Scientist: The target is a flavin reductase family protein from Micrococcales: MTQTPLAREEFTAVFRQHPAGVAVVTLLDGDRPVGFTATSVISVSAEPPIFAFSINNTSSSWPALERAERVTANLLADDQRAVSTTFATSGIDRFAEAEWEQLPSGDAVLTGVAGRISGRVLQRVPAGSSHLVLVEADAAEVGGREPLVYRNRVYHQLLEYEI

The starting design is a 70-residue minibinder: SEYANILEEYRAGRLTPVELIQQFLMSVGIEIDNFMRPEEVEEVERMQKIAREMLAEGGKNIDDLINFLQ

Computed backbone of the complex, before any changes:
Amino acid sequence: MTQTPLAREEFTAVFRQHPAGVAVVTLLDGDRPVGFTATSVISVSAEPPIFAFSINNTSSSWPALERAERVTANLLADDQRAVSTTFATSGIDRFAEAEWEQLPSGDAVLTGVAGRISGRVLQRVPAGSSHLVLVEADAAEVGGREPLVYRNRVYHQLLEYEI
Amino acid sequence: SEYANILEEYRAGRLTPVELIQQFLMSVGIEIDNFMRPEEVEEVERMQKIAREMLAEGGKNIDDLINFLQ
Repeated sequence: MTQTPLAREEFTAVFRQHPAGVAVVTLLDGDRPVGFTATSVISVSAEPPIFAFSINNTSSSWPALERAERVTANLLADDQRAVSTTFATSGIDRFAEAEWEQLPSGDAVLTGVAGRISGRVLQRVPAGSSHLVLVEADAAEVGGREPLVYRNRVYHQLLEYEI
Repeated sequence: SEYANILEEYRAGRLTPVELIQQFLMSVGIEIDNFMRPEEVEEVERMQKIAREMLAEGGKNIDDLINFLQ
């Protein structure tokens, strides 16, 4: 029996309706801050602490990320839809009006986020039209703010079930 | 089109021209990165640029965006 490949439309239909936390991955390319919106940030291992994300090979951020030694995942708060939109827009200076800073570690980070985690790039794994980037974390902060969620072309905030 | 819901809201008078542009821009980048074929991306990115210019001009003359969303 032969397996036919899953159609692209069938693949994307599953993931478009799957809710995702919204993050912005930031890094420095020399002195230049670079960043992009990602819905693929995942926890991989707690010991050693490893997180991952994917990036499209055609992303304007890929050349910088290919060279990067360090990155930060900035987990957006539910009032940061404008930040998400900015870092998902091609052809603009994404950092022109962004509230960001460079930490003593050298990391470029966004402020006001729900949490952030920084570390050194371990591996860049080719995966079809993208790369999966693995990062060993060495700094983190929890911001105490509610997360931004994306599903079916719409941003959401979380609601707890009532008892 | 994939944006039929926001176009319908606009045609019903529930969105202003500026709001239509904003709704398109709020989602299109994530859609480009995660869900579009590579061959579709160039045209969508061109419309994204045009939509930003429309927004900068206060939402005047949005016909090209309306045609794209159909």

Colleague: All structures and binding changes here are computed predictions, unconfirmed by measurement.

Scientist: What do G29D and E31T do in the binder's second helix?

Colleague: The mutant is far inferior by the score to the starting design, our template. Binder Gly29 grazes target Ala88, while Glu31 forms salt bridges with target Arg16 and Arg153 and a hydrogen bond with Tyr150. The mutant cannot be placed reliably. Losing that charge pairing may hurt, but neither mutation is isolated.

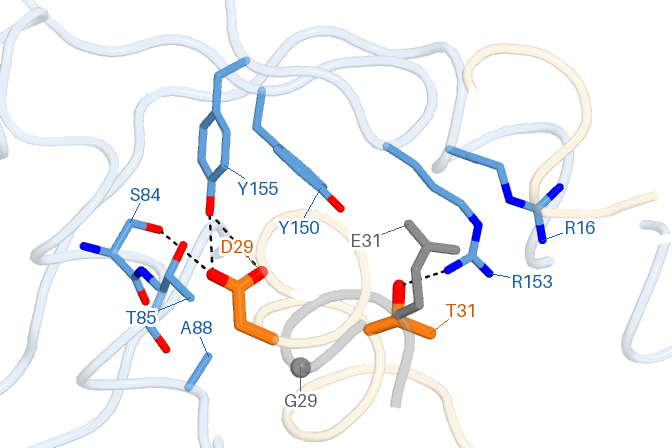
E31T and G29D, with old side chains gray, new ones orange, and target residues including Arg16, Ala88 and Arg153 blue. These views use one predicted model apiece and draw its polar contacts as dashes; the text counts only contacts that most of the models share.

Scientist: And R52Y, in the third helix?

Colleague: By the score it is far superior, and it becomes the template. Arginine rests against target Thr89 and Ile92; tyrosine rests against Ile92, whose nonpolar side chain probably suits a ring. Binder Gln48 gains hydrogen bonds to the target backbone at Ala88 and Ser90, and binder Met26 reaches target Thr85, though binder Arg37 loses its salt bridge to target Glu9.

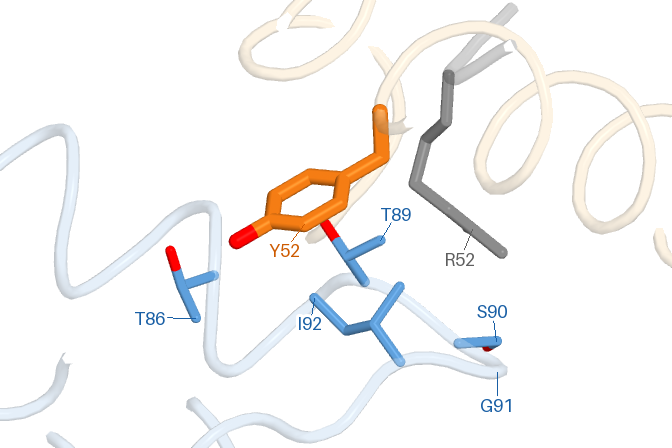
R52Y beside target Thr89 and Ile92.

Scientist: What about G29A with D33P?

Colleague: That pair is far inferior by the score. Binder Gly29 and Asp33 only brush target Ala88 and Asn56, respectively, yet the mutant has no dependable binding arrangement. Proline may disrupt the second helix, although alanine could contribute too.

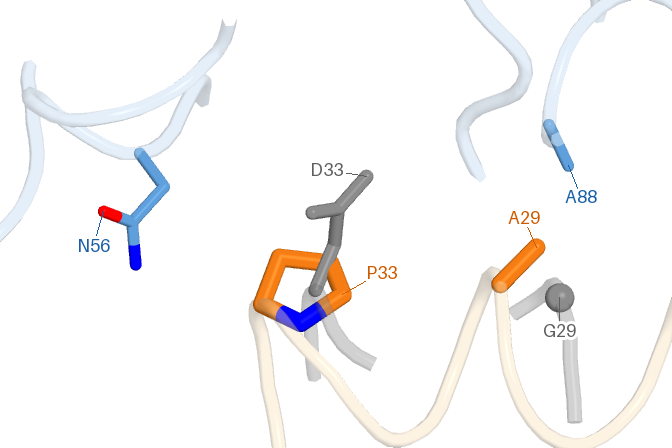
D33P and G29A with target Asn56 and Ala88.

Scientist: How does F35Y fare, at the end of that helix?

Colleague: It is inferior by the score. Binder Phe35 nestles against target Thr12, Phe15 and Arg16, whereas tyrosine meets Phe11 and Thr12. The binder shifts, pulling its Met26 off target Arg81 and Thr85 and its Ile30 off target Thr39. The added hydroxyl may fit poorly in the original spot.

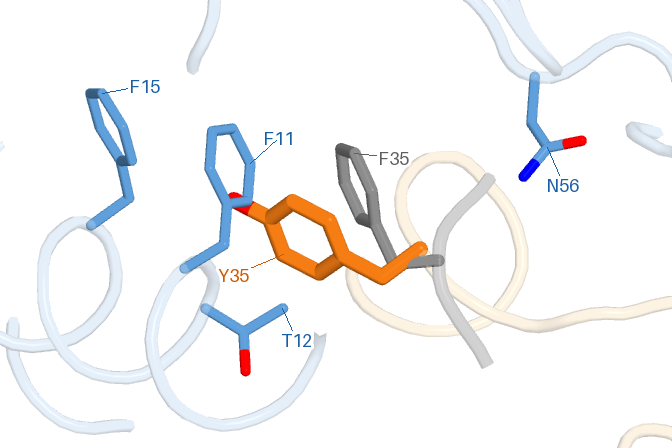
F35Y near target Phe11, Thr12 and Phe15, with the old binder overlaid on the new pose.

Scientist: Suppose M26Y comes with K49N?

Colleague: The result is far inferior by the score. In the second helix, binder Met26 touches target Arg81, Thr85 and Tyr155, and tyrosine loses Tyr155. In the third, Asn49 hydrogen-bonds to the backbone of target Ser90, which lysine only skims. A rigid ring may fit less well than flexible methionine, but the mutations' effects cannot be separated.

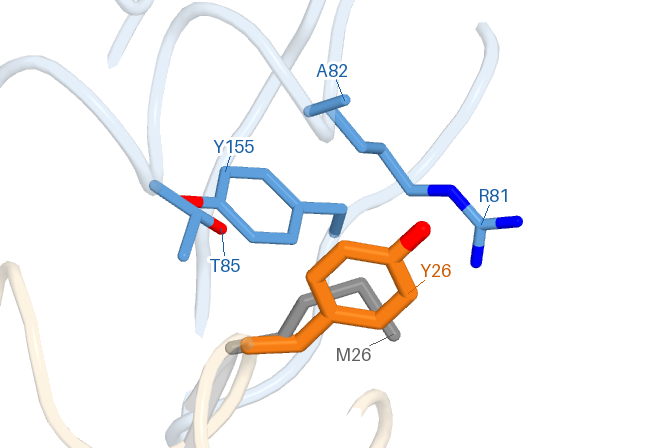
M26Y among target Arg81, Thr85 and Tyr155.

Scientist: And M26S alone?

Colleague: It too is far inferior by the score. Serine hydrogen-bonds to target Thr85 and still touches Tyr155, but misses Arg81. Binder Met36 and Pro38 also lose contact with target Arg8, while binder Arg37 comes close to that like charge. Polar bonding apparently cannot replace methionine's long nonpolar chain.

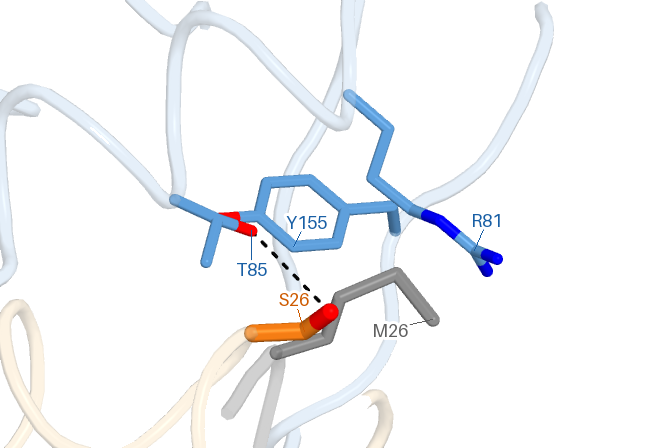
M26S with target Arg81, Thr85 and Tyr155.

Scientist: What happens with E2D and I30F?

Colleague: The score rates this mutant far inferior. Binder Glu2, in the first helix, hardly reaches target Arg153, but binder Ile30 sits among target Thr37, Thr39, Tyr150 and Tyr155. No trustworthy pose emerges. Crowding by phenylalanine is plausible, though not isolated.

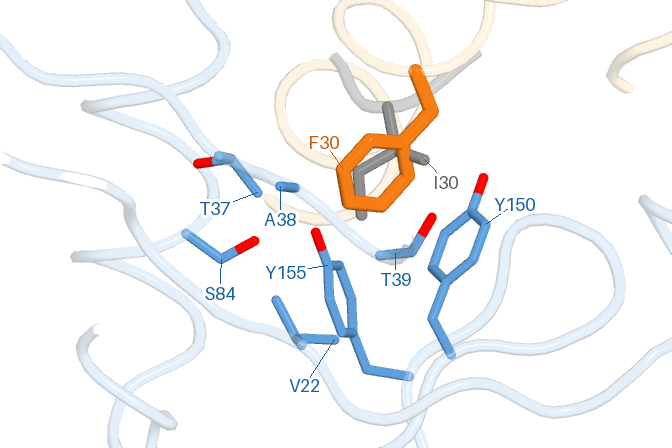
I30F amid target Thr37, Thr39, Tyr150 and Tyr155.

Scientist: What does Q48N do?

Colleague: It makes the design far inferior by the score. From the third helix, binder Gln48 lies against target Thr89 and hydrogen-bonds to the backbone of Ala88 and Ser90. The mutant's placement is uncertain. Asparagine carries the same amide on a chain one carbon shorter, so reach probably matters.

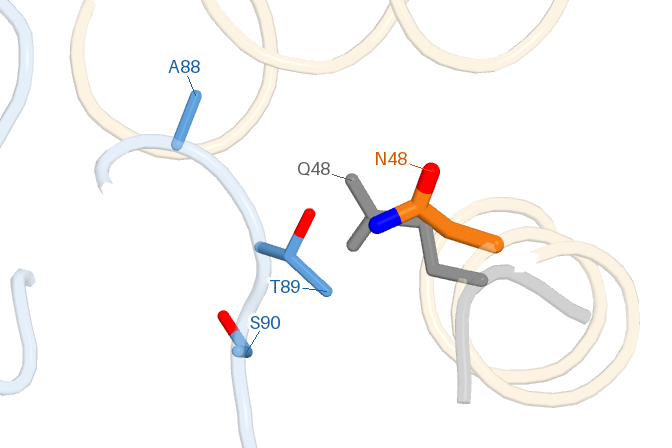
Q48N beside target Ala88, Thr89 and Ser90.

Scientist: How about E2N?

Colleague: By the score it is comparable, so the template stays. Both side chains merely graze target Arg153, suggesting that the negative charge contributes little here.

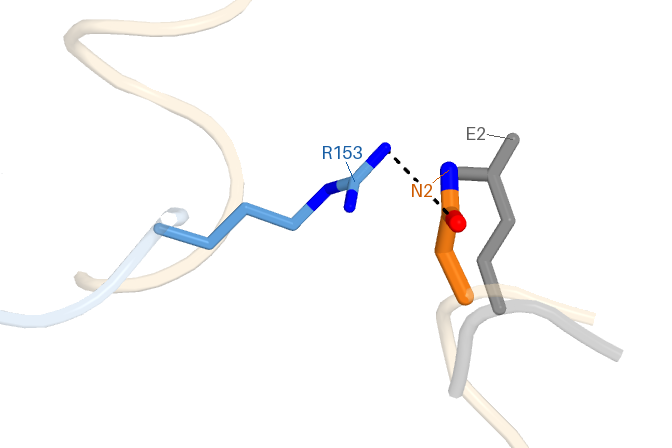
E2N near target Arg153.

Scientist: And M26P together with R37K?

Colleague: They are far inferior by the score. Binder Met26 leans on target Arg81, Thr85 and Tyr155, while Arg37, in the binder's loop, scarcely meets target Arg8 and Glu9. The mutant finds no convincing pose. Proline removes the long side chain and may bend the helix, making it the likelier cause.

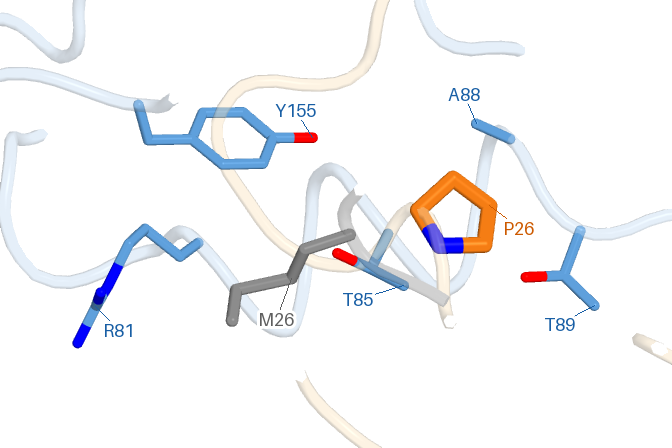
M26P overlaid on the earlier pose, near target Arg81, Thr85 and Tyr155.

Scientist: What comes of L25H with G29W?

Colleague: This mutant is inferior by the score. The original second-helix residues only brush target Thr85 and Ala88. Binder His25 presses on both and hydrogen-bonds to target Thr89, while binder Trp29 meets target Phe36, Thr37 and Ala88. However, the binder shifts, its Met26 leaving target Arg81 and Thr85 and its Ile30 leaving target Thr37. The new contacts may displace more useful ones.

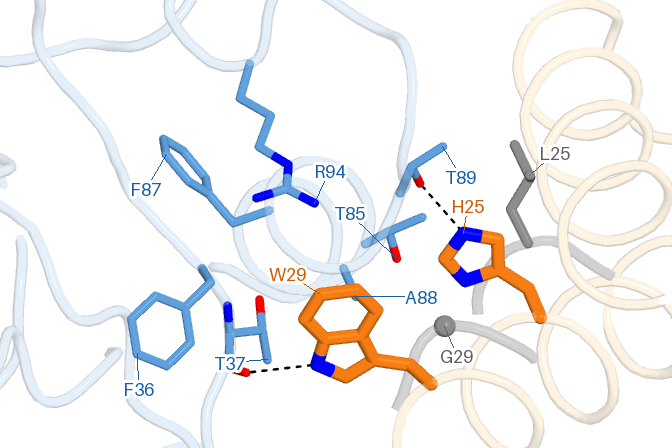
G29W and L25H with target Phe36, Thr37, Thr85, Ala88 and Thr89.

Scientist: What about E2I with E45K?

Colleague: The pair is superior by the score and becomes the template. Binder Ile2 settles against target Arg153, which glutamate only grazes. In the third helix, Lys45 still touches target Ser90, without glutamate's hydrogen bond. Binder Lys49 gains contact with target Gly91, while binder Met26 loses target Arg81. The added packing may help, but neither mutation can take sole credit.

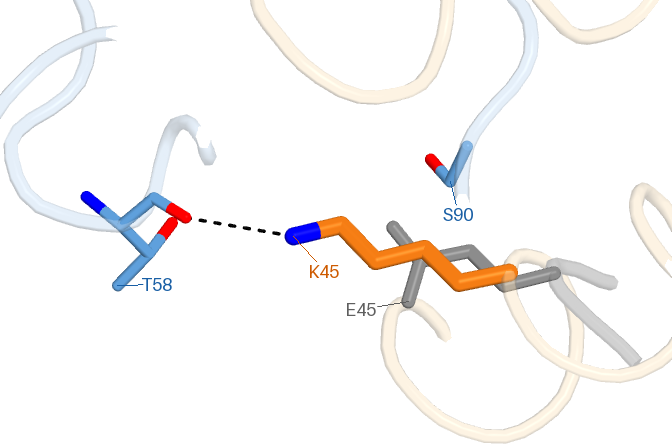
E45K beside target Thr58 and Ser90.

Scientist: And I2V on that template?

Colleague: The score is about level, and Ile2 stays. Valine also lies against target Arg153, so the smaller branched side chain seems sufficient.

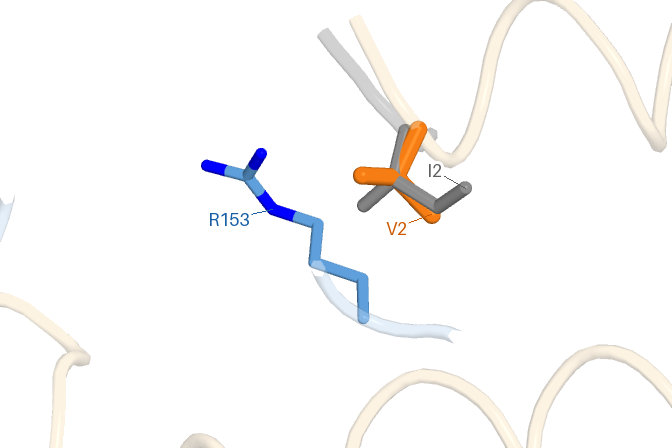
I2V beside target Arg153.

Scientist: How does S27D fare in the second helix?

Colleague: It is comparable by the score and is not kept. Serine skims target Tyr150; aspartate skims Tyr150 and Arg153 without forming a salt bridge, which may explain the lack of effect.

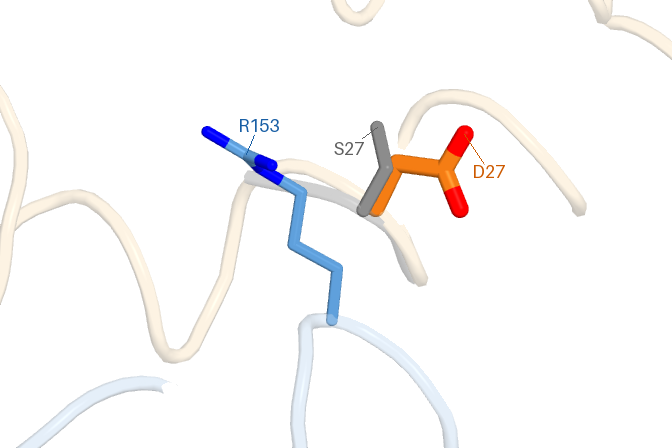
S27D near target Arg153.

Scientist: What about reversing the loop's charge with R37E?

Colleague: The score hardly moves, so Arg37 remains. In this template it forms a salt bridge with target Glu9, whereas glutamate pairs with target Arg8. These opposite neighbors seem to offer either charge a partner.

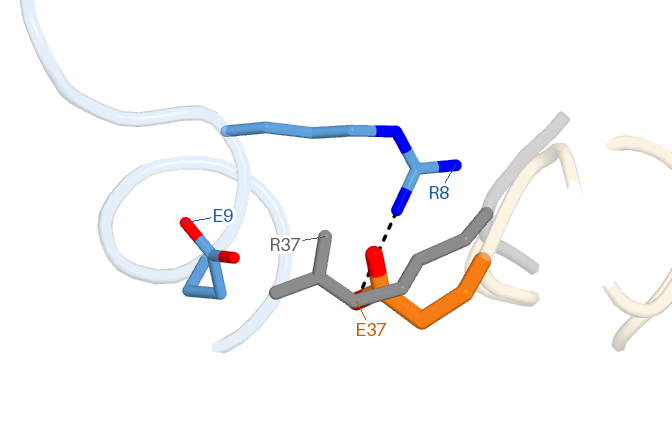
R37E with target Arg8 and Glu9.

Scientist: And K45R?

Colleague: The two are on a par by the score, and Lys45 stays. Arginine keeps the contact with target Ser90 and adds a hydrogen bond to Thr58, with no evident predicted benefit.

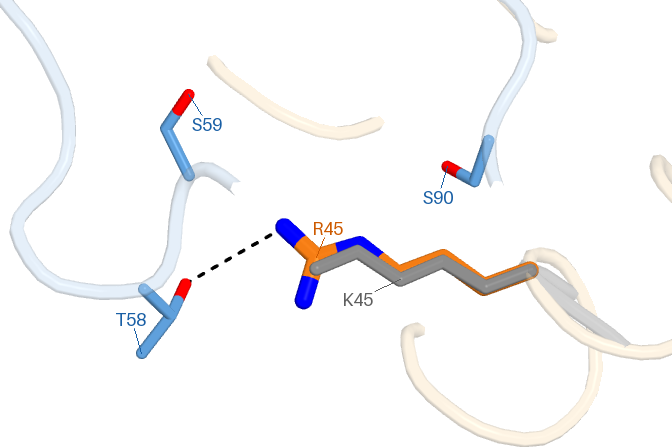
K45R near target Thr58, Ser59 and Ser90.

Scientist: What does F35E do?

Colleague: By the score, it is far inferior. Glutamate forms salt bridges with target Arg16 and Arg153 but gives up phenylalanine's contact with target Phe15. Binder Glu31 also loses its bridge to target Arg16. The new charge probably competes for an existing partner while sacrificing aromatic packing.

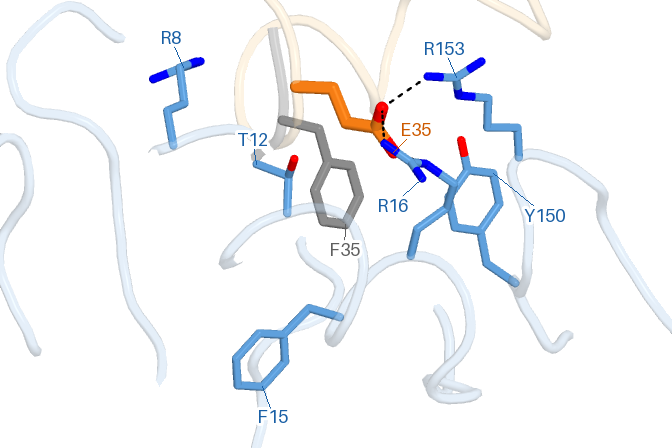
F35E among target Thr12, Phe15, Arg16 and Arg153.

Scientist: How about Y52E?

Colleague: That mutant is far inferior by the score. In this template, binder Tyr52 covers target Thr89 and Ile92; with glutamate, the binder cannot be placed confidently. A carboxylate probably suits this partly nonpolar patch poorly.

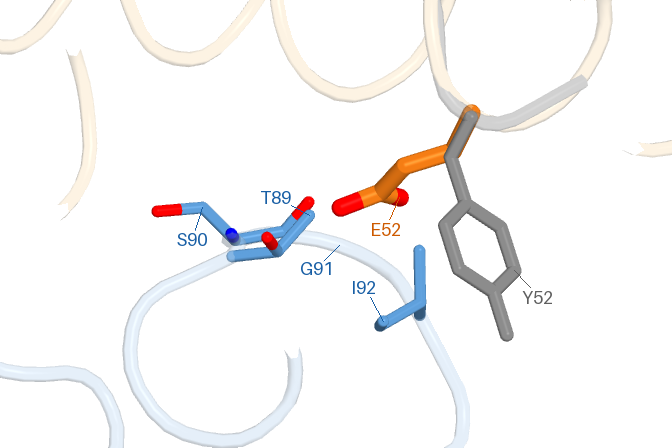
Y52E overlaid on the earlier pose, beside target Thr89 and Ile92.

Scientist: And M36E, in the loop?

Colleague: It comes out far inferior by the score. The backbone of binder Met36 hydrogen-bonds to target Arg8, which Glu36 hardly touches. The binder shifts, its Met26 leaving target Thr85 and its Ile30 leaving target Thr39 and Tyr155. The contacts do not explain why this side chain matters.

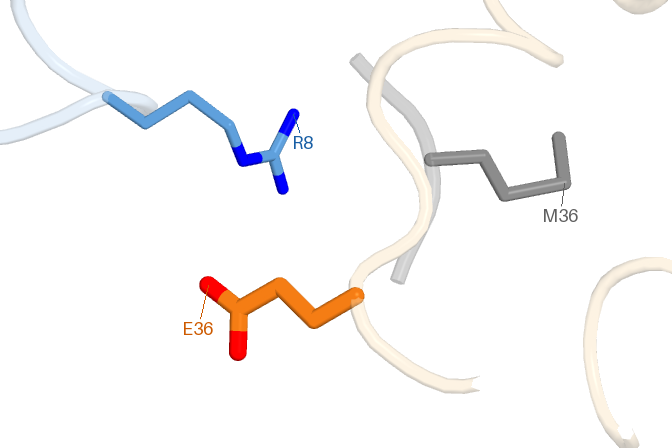
M36E near target Arg8, with the old binder overlaid on the new pose.

Scientist: Which design is best overall?

Colleague: The template carrying R52Y, E2I and E45K, which is far superior to the start by the score and has a confidently predicted interface: SIYANILEEYRAGRLTPVELIQQFLMSVGIEIDNFMRPEEVEEVKRMQKIAYEMLAEGGKNIDDLINFLQ

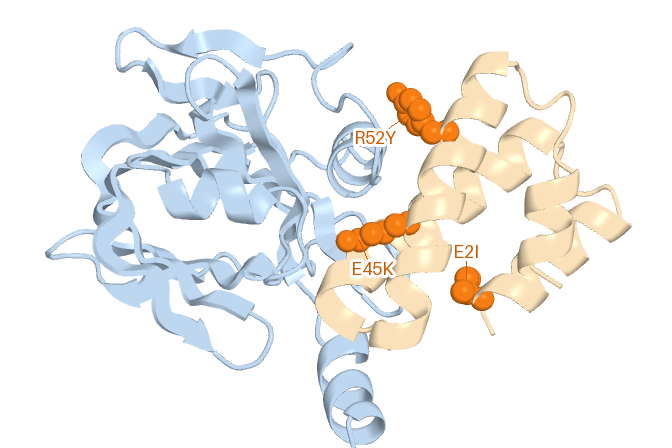
The final complex, with the target pale blue, the binder pale orange, and side chains differing from the start as orange spheres.

Scientist: What does this target want from a binder?

Colleague: On the binder's second helix, the predictions favor flexible, nonpolar Met26 against target Thr85, and branched Ile30 among target Thr37, Thr39, Tyr150 and Tyr155. They also favor acidic Glu31 paired with target Arg16 and Arg153, and Phe35's plain ring against target Phe15. The evidence for positions 30 and 31 comes from contacts and double mutants.

On the third helix, they favor Gln48, long enough to reach the target backbone at Ala88 and Ser90, and aromatic Tyr52 on target Ile92. Binder Ile2 and Lys45 help as a pair, with valine and arginine as respective alternatives, and binder positions 27 and 37 tolerate acidic residues.

The predictions argue against shortening binder Met26 or Gln48, putting tyrosine at 35, or placing glutamate at 35, 36 or 52. Less certainly, they disfavor replacing Gly29 or putting proline in the second helix. Extra contacts are not expected to help when they dislodge the central packing.